Mutating an antibody against a HypC-family chaperone

The starting design was an antibody Fv modelled against a HypC/HybG/HupF family hydrogenase formation chaperone from Bacillota. It sat along a helix near the target's C-terminus and also reached the N-terminal segment.

Target sequence: MCLGVPGKILQIMEHGVARVDVDGNQTDISIKLTPEVELGQFVLIHAGFAMEIIDQEVAEETMYLLKELLQYEE

Starting design: VH: EVTLKESGPALVKPTQTLTLTCTFSGFSLSTSVYKFGWIRQPPGKALEWLANIYFVDAKIYNPSLKNRLTISKDTSKNQVVLTMTNMDPVDTATYYCARSTEKGIGVWGQGTMVTVSS VL: DIQMTQSPSSLSASVGDRVTITCLASEDIDNYLAWYQQKPGKAPKLLIYAADRLQSGVPSRFSGSGSGTDYTLTISSLQPEDFATYYCQQYGKLPITFGGGTKVEIK

Backbone model:
């Protein structure tokens, strides 16, 4: 549905919160919509939530394509 | 095992518009992530990138040809289409469609030769 | 635009020879470099991506190295099927650009 930003789960914390790596930057997100997620898995992040668990290859391709599109002015 | 096949006219007259279609098999545009593009190669010369189209329907064109190119996709037909206006003999080339990722261009079509001549 | 200068433009070699082809980028491309093999009348075939990663199904006699602006393709022991034209390509910035090619011919 909405395009999310891929991130890797670095730490699962209390109250349905996880710390993720997004292109070398750490941030905390809610995993309440994907409570089954585990350390080291990748997720699509939208509006501070993990929306979907994705495999590493999809995450890497998505991040690459997003960064390419951001370089383009139009 | 994705395969790509280009189709379109082999001969185009100067000033005419070229339309090329790339049809894929072994891949569905319902896949969440992809980048398809067009690359051409004049006889005996190096490859030149033309345009990309993305899974989010974003489009990026080679700036040197931007005003002449339009790329689009048809999800129901599993096709990507390139249109190039105002063809000139210097545009004579083999045209390839391609799928690319962070691992480079892993899938190429067989190519279609387009000759621009009176 | 990033210019890719490929050398040599051609070379002659014998089966069993070690072949080295170089590619210089006009600016740092952060290892976003691919190598392709193209035989007459055929589409290019991906050999190496990310400067040094071997594509699935490509023989291990092919290898890539380099960083920054300087990159190299090496064929450790040339085989009869390796006589072709080789191209480097950067994909770190748009427009993606290709080297001029290196034709490897039988001696």

Residues are numbered sequentially along each chain; antibody residues carry VH or VL, and unprefixed residues belong to the target. The third VH loop faced an acidic patch of Glu57, Glu60 and Glu61, while the second lay against Leu3, Leu65 and Leu69. VH Lys35 and VH Tyr54 both engaged Glu68, and VL Tyr32 and VL Tyr91 rested on Tyr64.

Every structure here was computed, and every verdict on binding is a prediction from the modelled interface, not a measurement. A script made each mutant from the best design so far, the incumbent.

The first mutant combined VH V56W, T101K and E102V. The valine had touched Leu3, the threonine Glu61, and the glutamate Glu60, Glu61 and Tyr64. The modelled interface deteriorated. The tryptophan added Leu65 and Leu69, and the new valine removed a like-charge pairing with Glu60, but VH Arg99 lost its salt bridge to Glu61. Extra hydrophobic contact was apparently not enough.

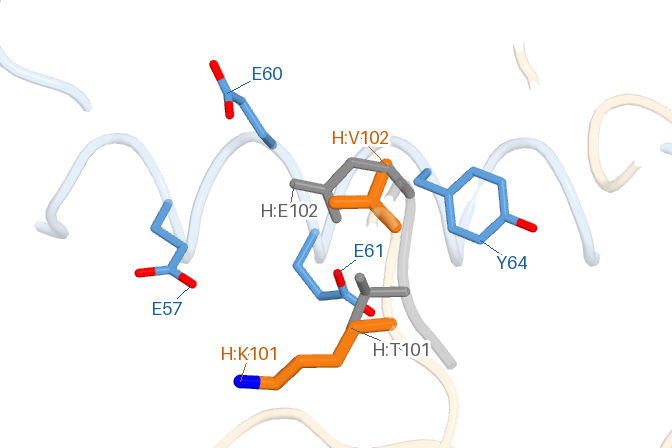
VH E102V and T101K beside Glu57, Glu60, Glu61 and Tyr64, with old side chains in gray, new ones in orange and target residues in blue. The close-ups each come from a single predicted structure, whose polar contacts are dashed; the text follows the consensus of the predictions, so the two can differ.

Next came VH V33T and F55T with VL L94F. The valine had rested on Glu61 and Thr62, the phenylalanine on Leu3 and Leu65, and the leucine on Glu68. Again the modelled interface deteriorated. No reliable pose emerged, so lost hydrophobic packing was only a possible explanation.

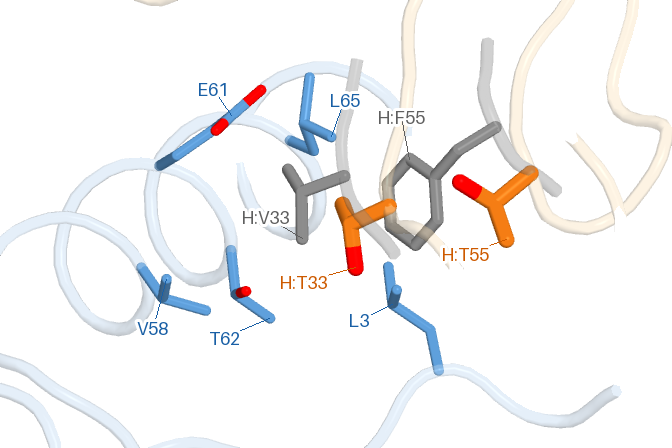
VH V33T and F55T near Leu3, Glu61, Thr62 and Leu65.

VH Y34F removed the hydroxyl from a ring that only grazed Glu61 and Leu65. The modelled interface held about steady, and the starting design stayed. Phenylalanine grazed the same residues, suggesting that the hydroxyl mattered little.

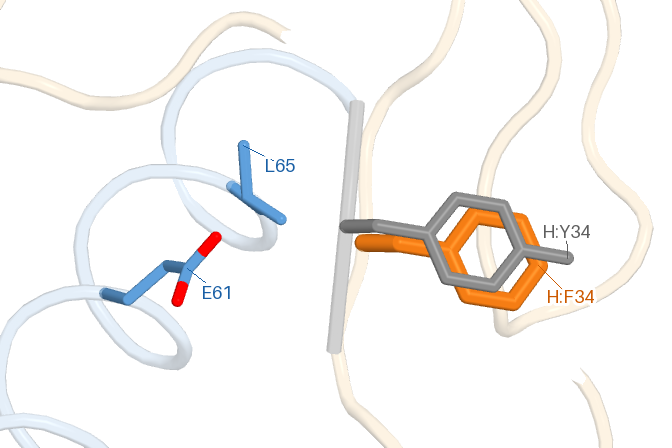
VH Y34F beside Glu61 and Leu65.

Another mutant joined VH V33I, N52E and E102R. These replaced the valine on Glu61 and Thr62, an asparagine that brushed Glu68, and the glutamate beside Glu60. The modelled interface improved, making this the incumbent. VH Arg102 formed salt bridges with Glu57, Glu60 and Glu61, although VH Arg99 lost its own. The isoleucine touched Thr62, and VH Glu52 made no lasting contact. Turning repulsion into attraction was a plausible reason, but the arginine was never tested alone.

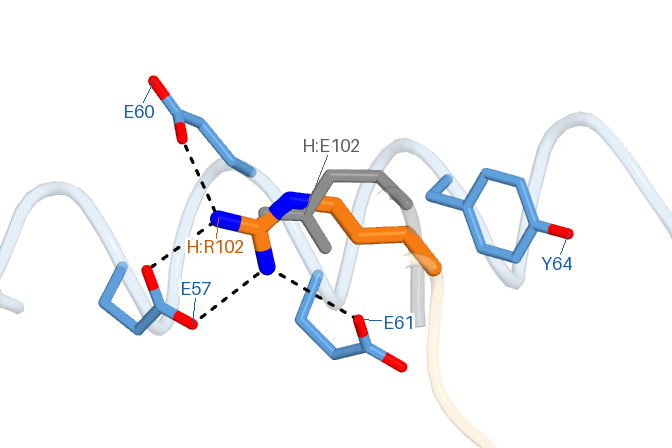
VH E102R among Glu57, Glu60, Glu61 and Tyr64.

On that background, VH F55Y added a hydroxyl to a ring lying against Leu65. The modelled interface improved further, and the mutation was kept. Tyrosine held on to Leu65 and reached Cys2, while VL Tyr91 lost a backbone hydrogen bond to Tyr64. A longer side chain with a polar tip may have suited the edge of this hydrophobic patch.

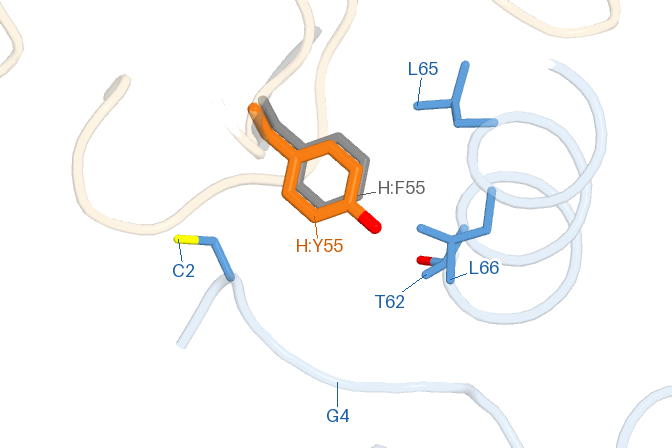
VH F55Y near Cys2, Thr62, Leu65 and Leu66.

VH E52N, Y55F and G106N followed. Of the old residues, only the tyrosine had steady contacts, with Cys2 and Leu65. The modelled interface deteriorated sharply. Phenylalanine traded Cys2 for Leu3, and neither asparagine engaged the target. Losing the tyrosine probably contributed, but the contacts did not explain so large a drop.

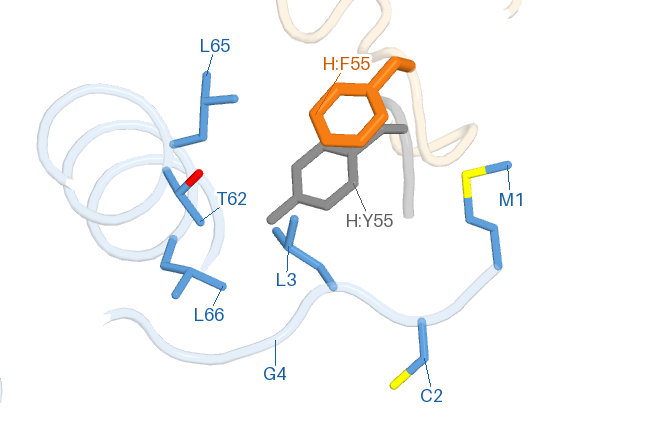
VH Y55F near Cys2, Leu3 and Leu65.

The next mutant carried VH K35G and T101V with VL L94F. The lysine had touched Leu65 and paired with Glu68, the threonine had met Glu61, and the leucine had lain on Glu68 and Tyr72. The modelled interface deteriorated badly, and the antibody could not be placed with confidence. Removing the salt bridge was one possible cause.

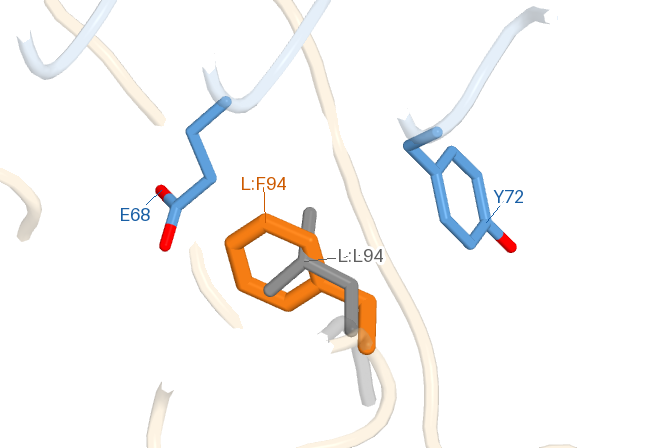
VL L94F beside Glu68 and Tyr72, with the mutant laid onto the incumbent's pose.

VH I33Q, V56M and R102H changed the residues on Thr62, Leu3 and the acidic patch, respectively. A large deterioration of the modelled interface followed. Glutamine only brushed Glu61, and methionine kept Leu3. Histidine still touched all three glutamates and hydrogen-bonded to Glu61, but made no salt bridges. Since histidine is mostly uncharged at neutral pH, this hinted that charge mattered beyond contact alone.

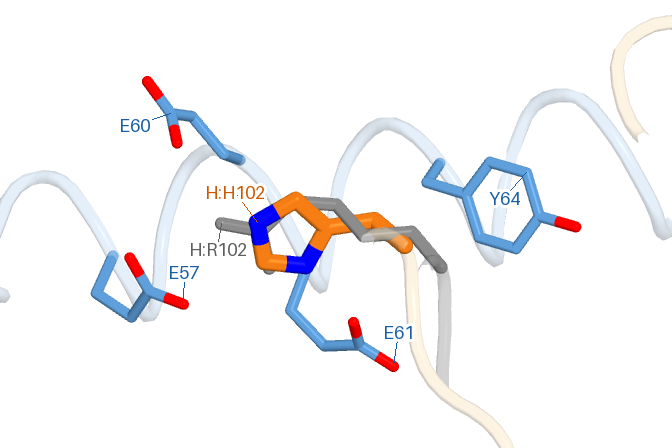
VH R102H among Glu57, Glu60, Glu61 and Tyr64.

VH Y34R replaced a ring that scarcely reached Leu65. With this single mutation, the modelled interface deteriorated steeply. Arginine found no stable partner on the target, and VH Ile33 lost Thr62. Because phenylalanine had been tolerated here, the ring probably supported the antibody's own loop.

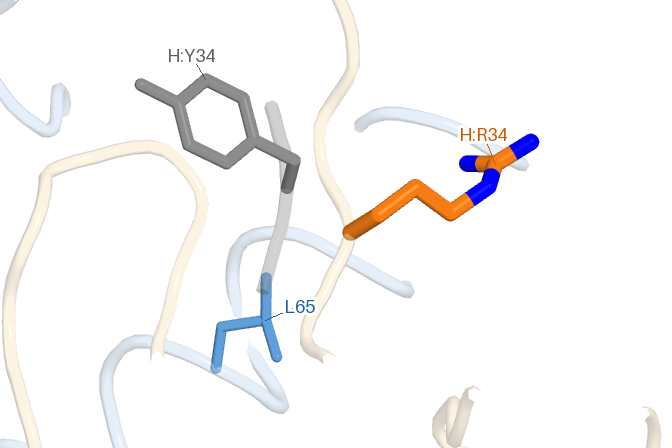
VH Y34R near Leu65.

Then came VH Y34Q, A58D and R102G, replacing that same ring, an alanine on Leu69 and the arginine at the acidic patch. The modelled interface deteriorated greatly, leaving no trustworthy pose. Any of the three could have contributed: the ring was gone, a charge replaced a hydrophobic contact, and glycine could form no salt bridges.

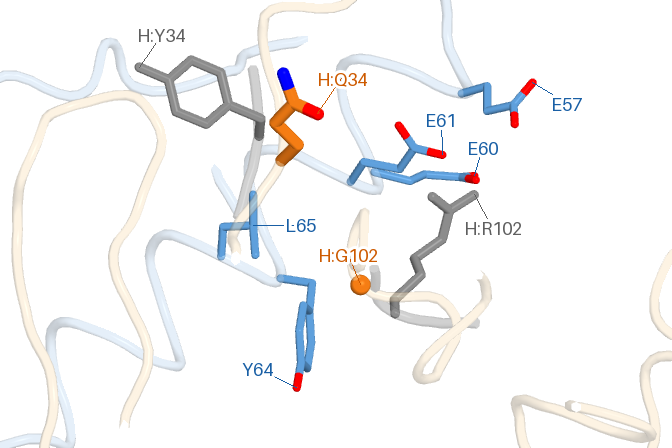
VH R102G and Y34Q with Glu57, Glu60, Glu61, Tyr64 and Leu65.

VH K35S and T101I were tried with VL Y91E. The lysine had bridged to Glu68, the threonine had touched Glu61, and the tyrosine had skimmed Tyr64 and Glu68. Here the modelled interface deteriorated severely, and the pose was uncertain. Removing a positive charge while adding a negative one was probably a poor match for this acidic helix.

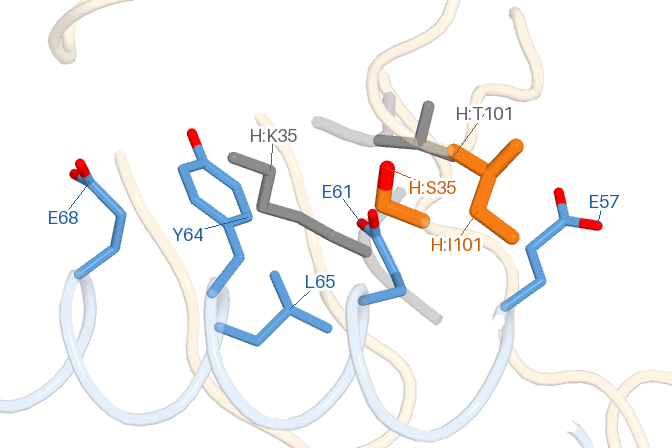
VH T101I and K35S near Glu61, Leu65 and Glu68.

VH Y55T shortened the side chain lying on Cys2 and Leu65. The modelled interface deteriorated. Threonine only grazed Leu3, and new VL contacts with Tyr64 and Gln71 did not compensate. It was probably too short to fill the ring's place.

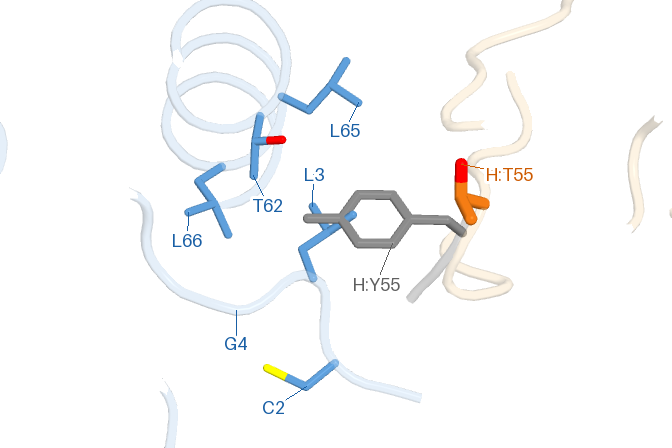
VH Y55T near Cys2, Leu3 and Leu65.

VH Y54W enlarged a ring that sat on Leu65 and Leu69 and hydrogen-bonded to Glu68. The modelled interface deteriorated sharply, with no dependable pose to inspect. Tryptophan is bulkier and lacks the hydroxyl, so both the fit and the hydrogen bond may have suffered.

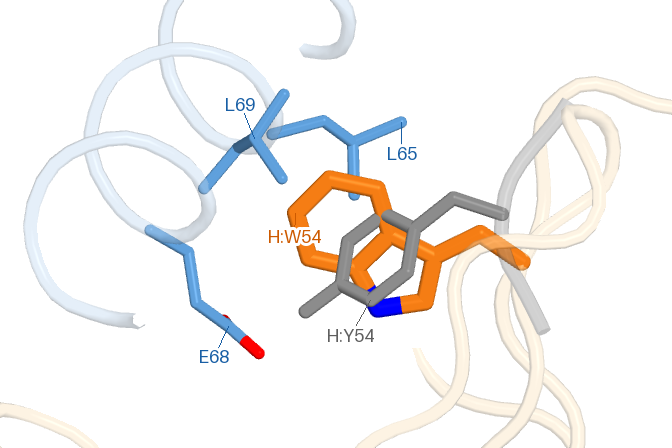
VH Y54W beside Leu65, Glu68 and Leu69.

VH S32G, I33V and V56I came together. The serine had no steady contact, the isoleucine touched Thr62, and the valine touched Leu3. The modelled interface improved, and all three entered the incumbent. VH Gly32 stayed off the target, VH Val33 kept Thr62, and VH Ile56 spanned Leu3 and Leu69. That added packing may have helped, though its effect was not isolated.

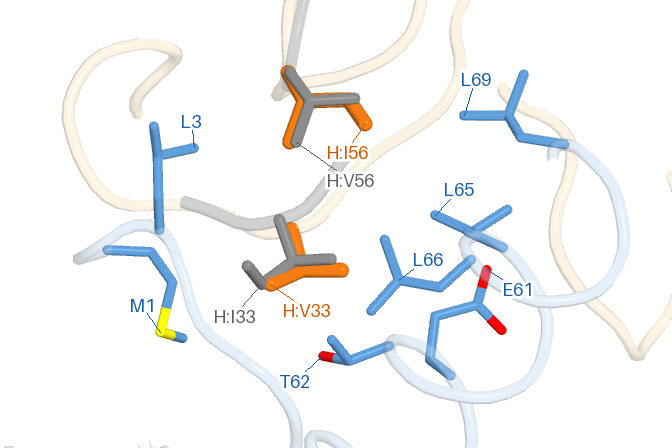
VH I33V and V56I near Leu3, Thr62, Leu65 and Leu69.

VH G32Y, A58W and T101Y put aromatic rings in place of that glycine, the alanine on Leu69 and the threonine on Glu61. The modelled interface deteriorated heavily. Crowding was a reasonable guess, but no reliable pose was available to check it.

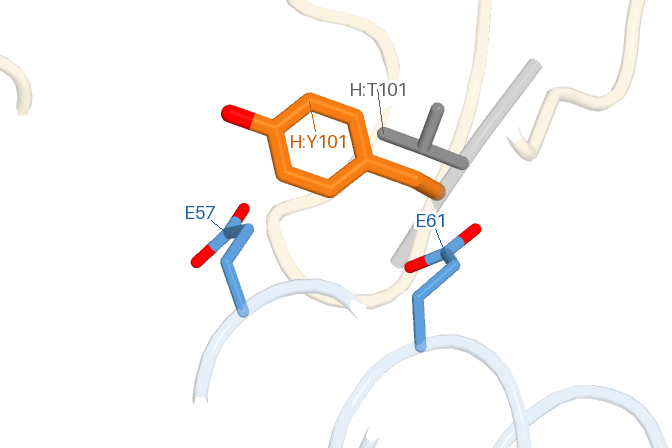
VH T101Y near Glu57 and Glu61.

VH Y55N was combined with VL Y32D and Y91F. The VH tyrosine had rested on Leu65, while both VL tyrosines had engaged Tyr64. The modelled interface deteriorated greatly. None of the replacements held a steady contact, VH Lys103 lost its salt bridge to Glu57, and VH Glu52 came near the like-charged Glu68. Losing two rings may have let the antibody shift.

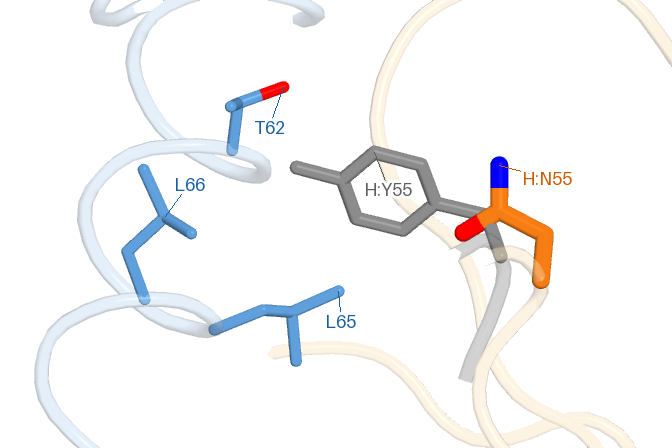
VH Y55N near Thr62, Leu65 and Leu66.

The best design therefore carried VH S32G, N52E, F55Y, V56I and E102R, with VL unchanged. Its interface was confidently modelled, and its predicted binding was far better than that of the starting design.

Final design: VH: EVTLKESGPALVKPTQTLTLTCTFSGFSLSTGVYKFGWIRQPPGKALEWLAEIYYIDAKIYNPSLKNRLTISKDTSKNQVVLTMTNMDPVDTATYYCARSTRKGIGVWGQGTMVTVSS VL: DIQMTQSPSSLSASVGDRVTITCLASEDIDNYLAWYQQKPGKAPKLLIYAADRLQSGVPSRFSGSGSGTDYTLTISSLQPEDFATYYCQQYGKLPITFGGGTKVEIK

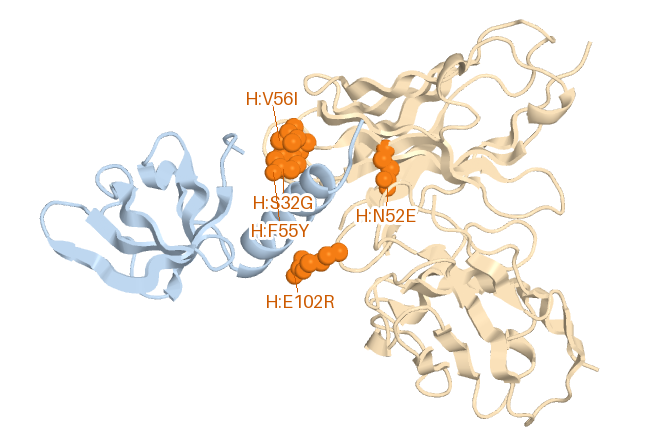
The final complex, with the target in pale blue, the antibody in pale orange and side chains that differ from the start as orange spheres.

Against this target, the predictions favored positive charge facing the helix's glutamates: VH Arg102 at Glu57, Glu60 and Glu61, VH Lys103 at Glu57, and VH Lys35 at Glu68. On the leucine patch they favored tyrosines at VH 54 and 55, with a medium-sized aliphatic side chain at VH 56. The best design also kept an aromatic ring at VH 34, small residues at VH 58 and 101, and both VL tyrosines at Tyr64.

Single mutations argued against arginine at VH 34, tryptophan at VH 54 and threonine at VH 55. With less certainty, because the mutations came in groups, the predictions also disfavored removing the salt bridges of VH 35 or 102, putting bulky rings at VH 58 and 101, and placing acidic residues at VH 58, VL 32 or VL 91.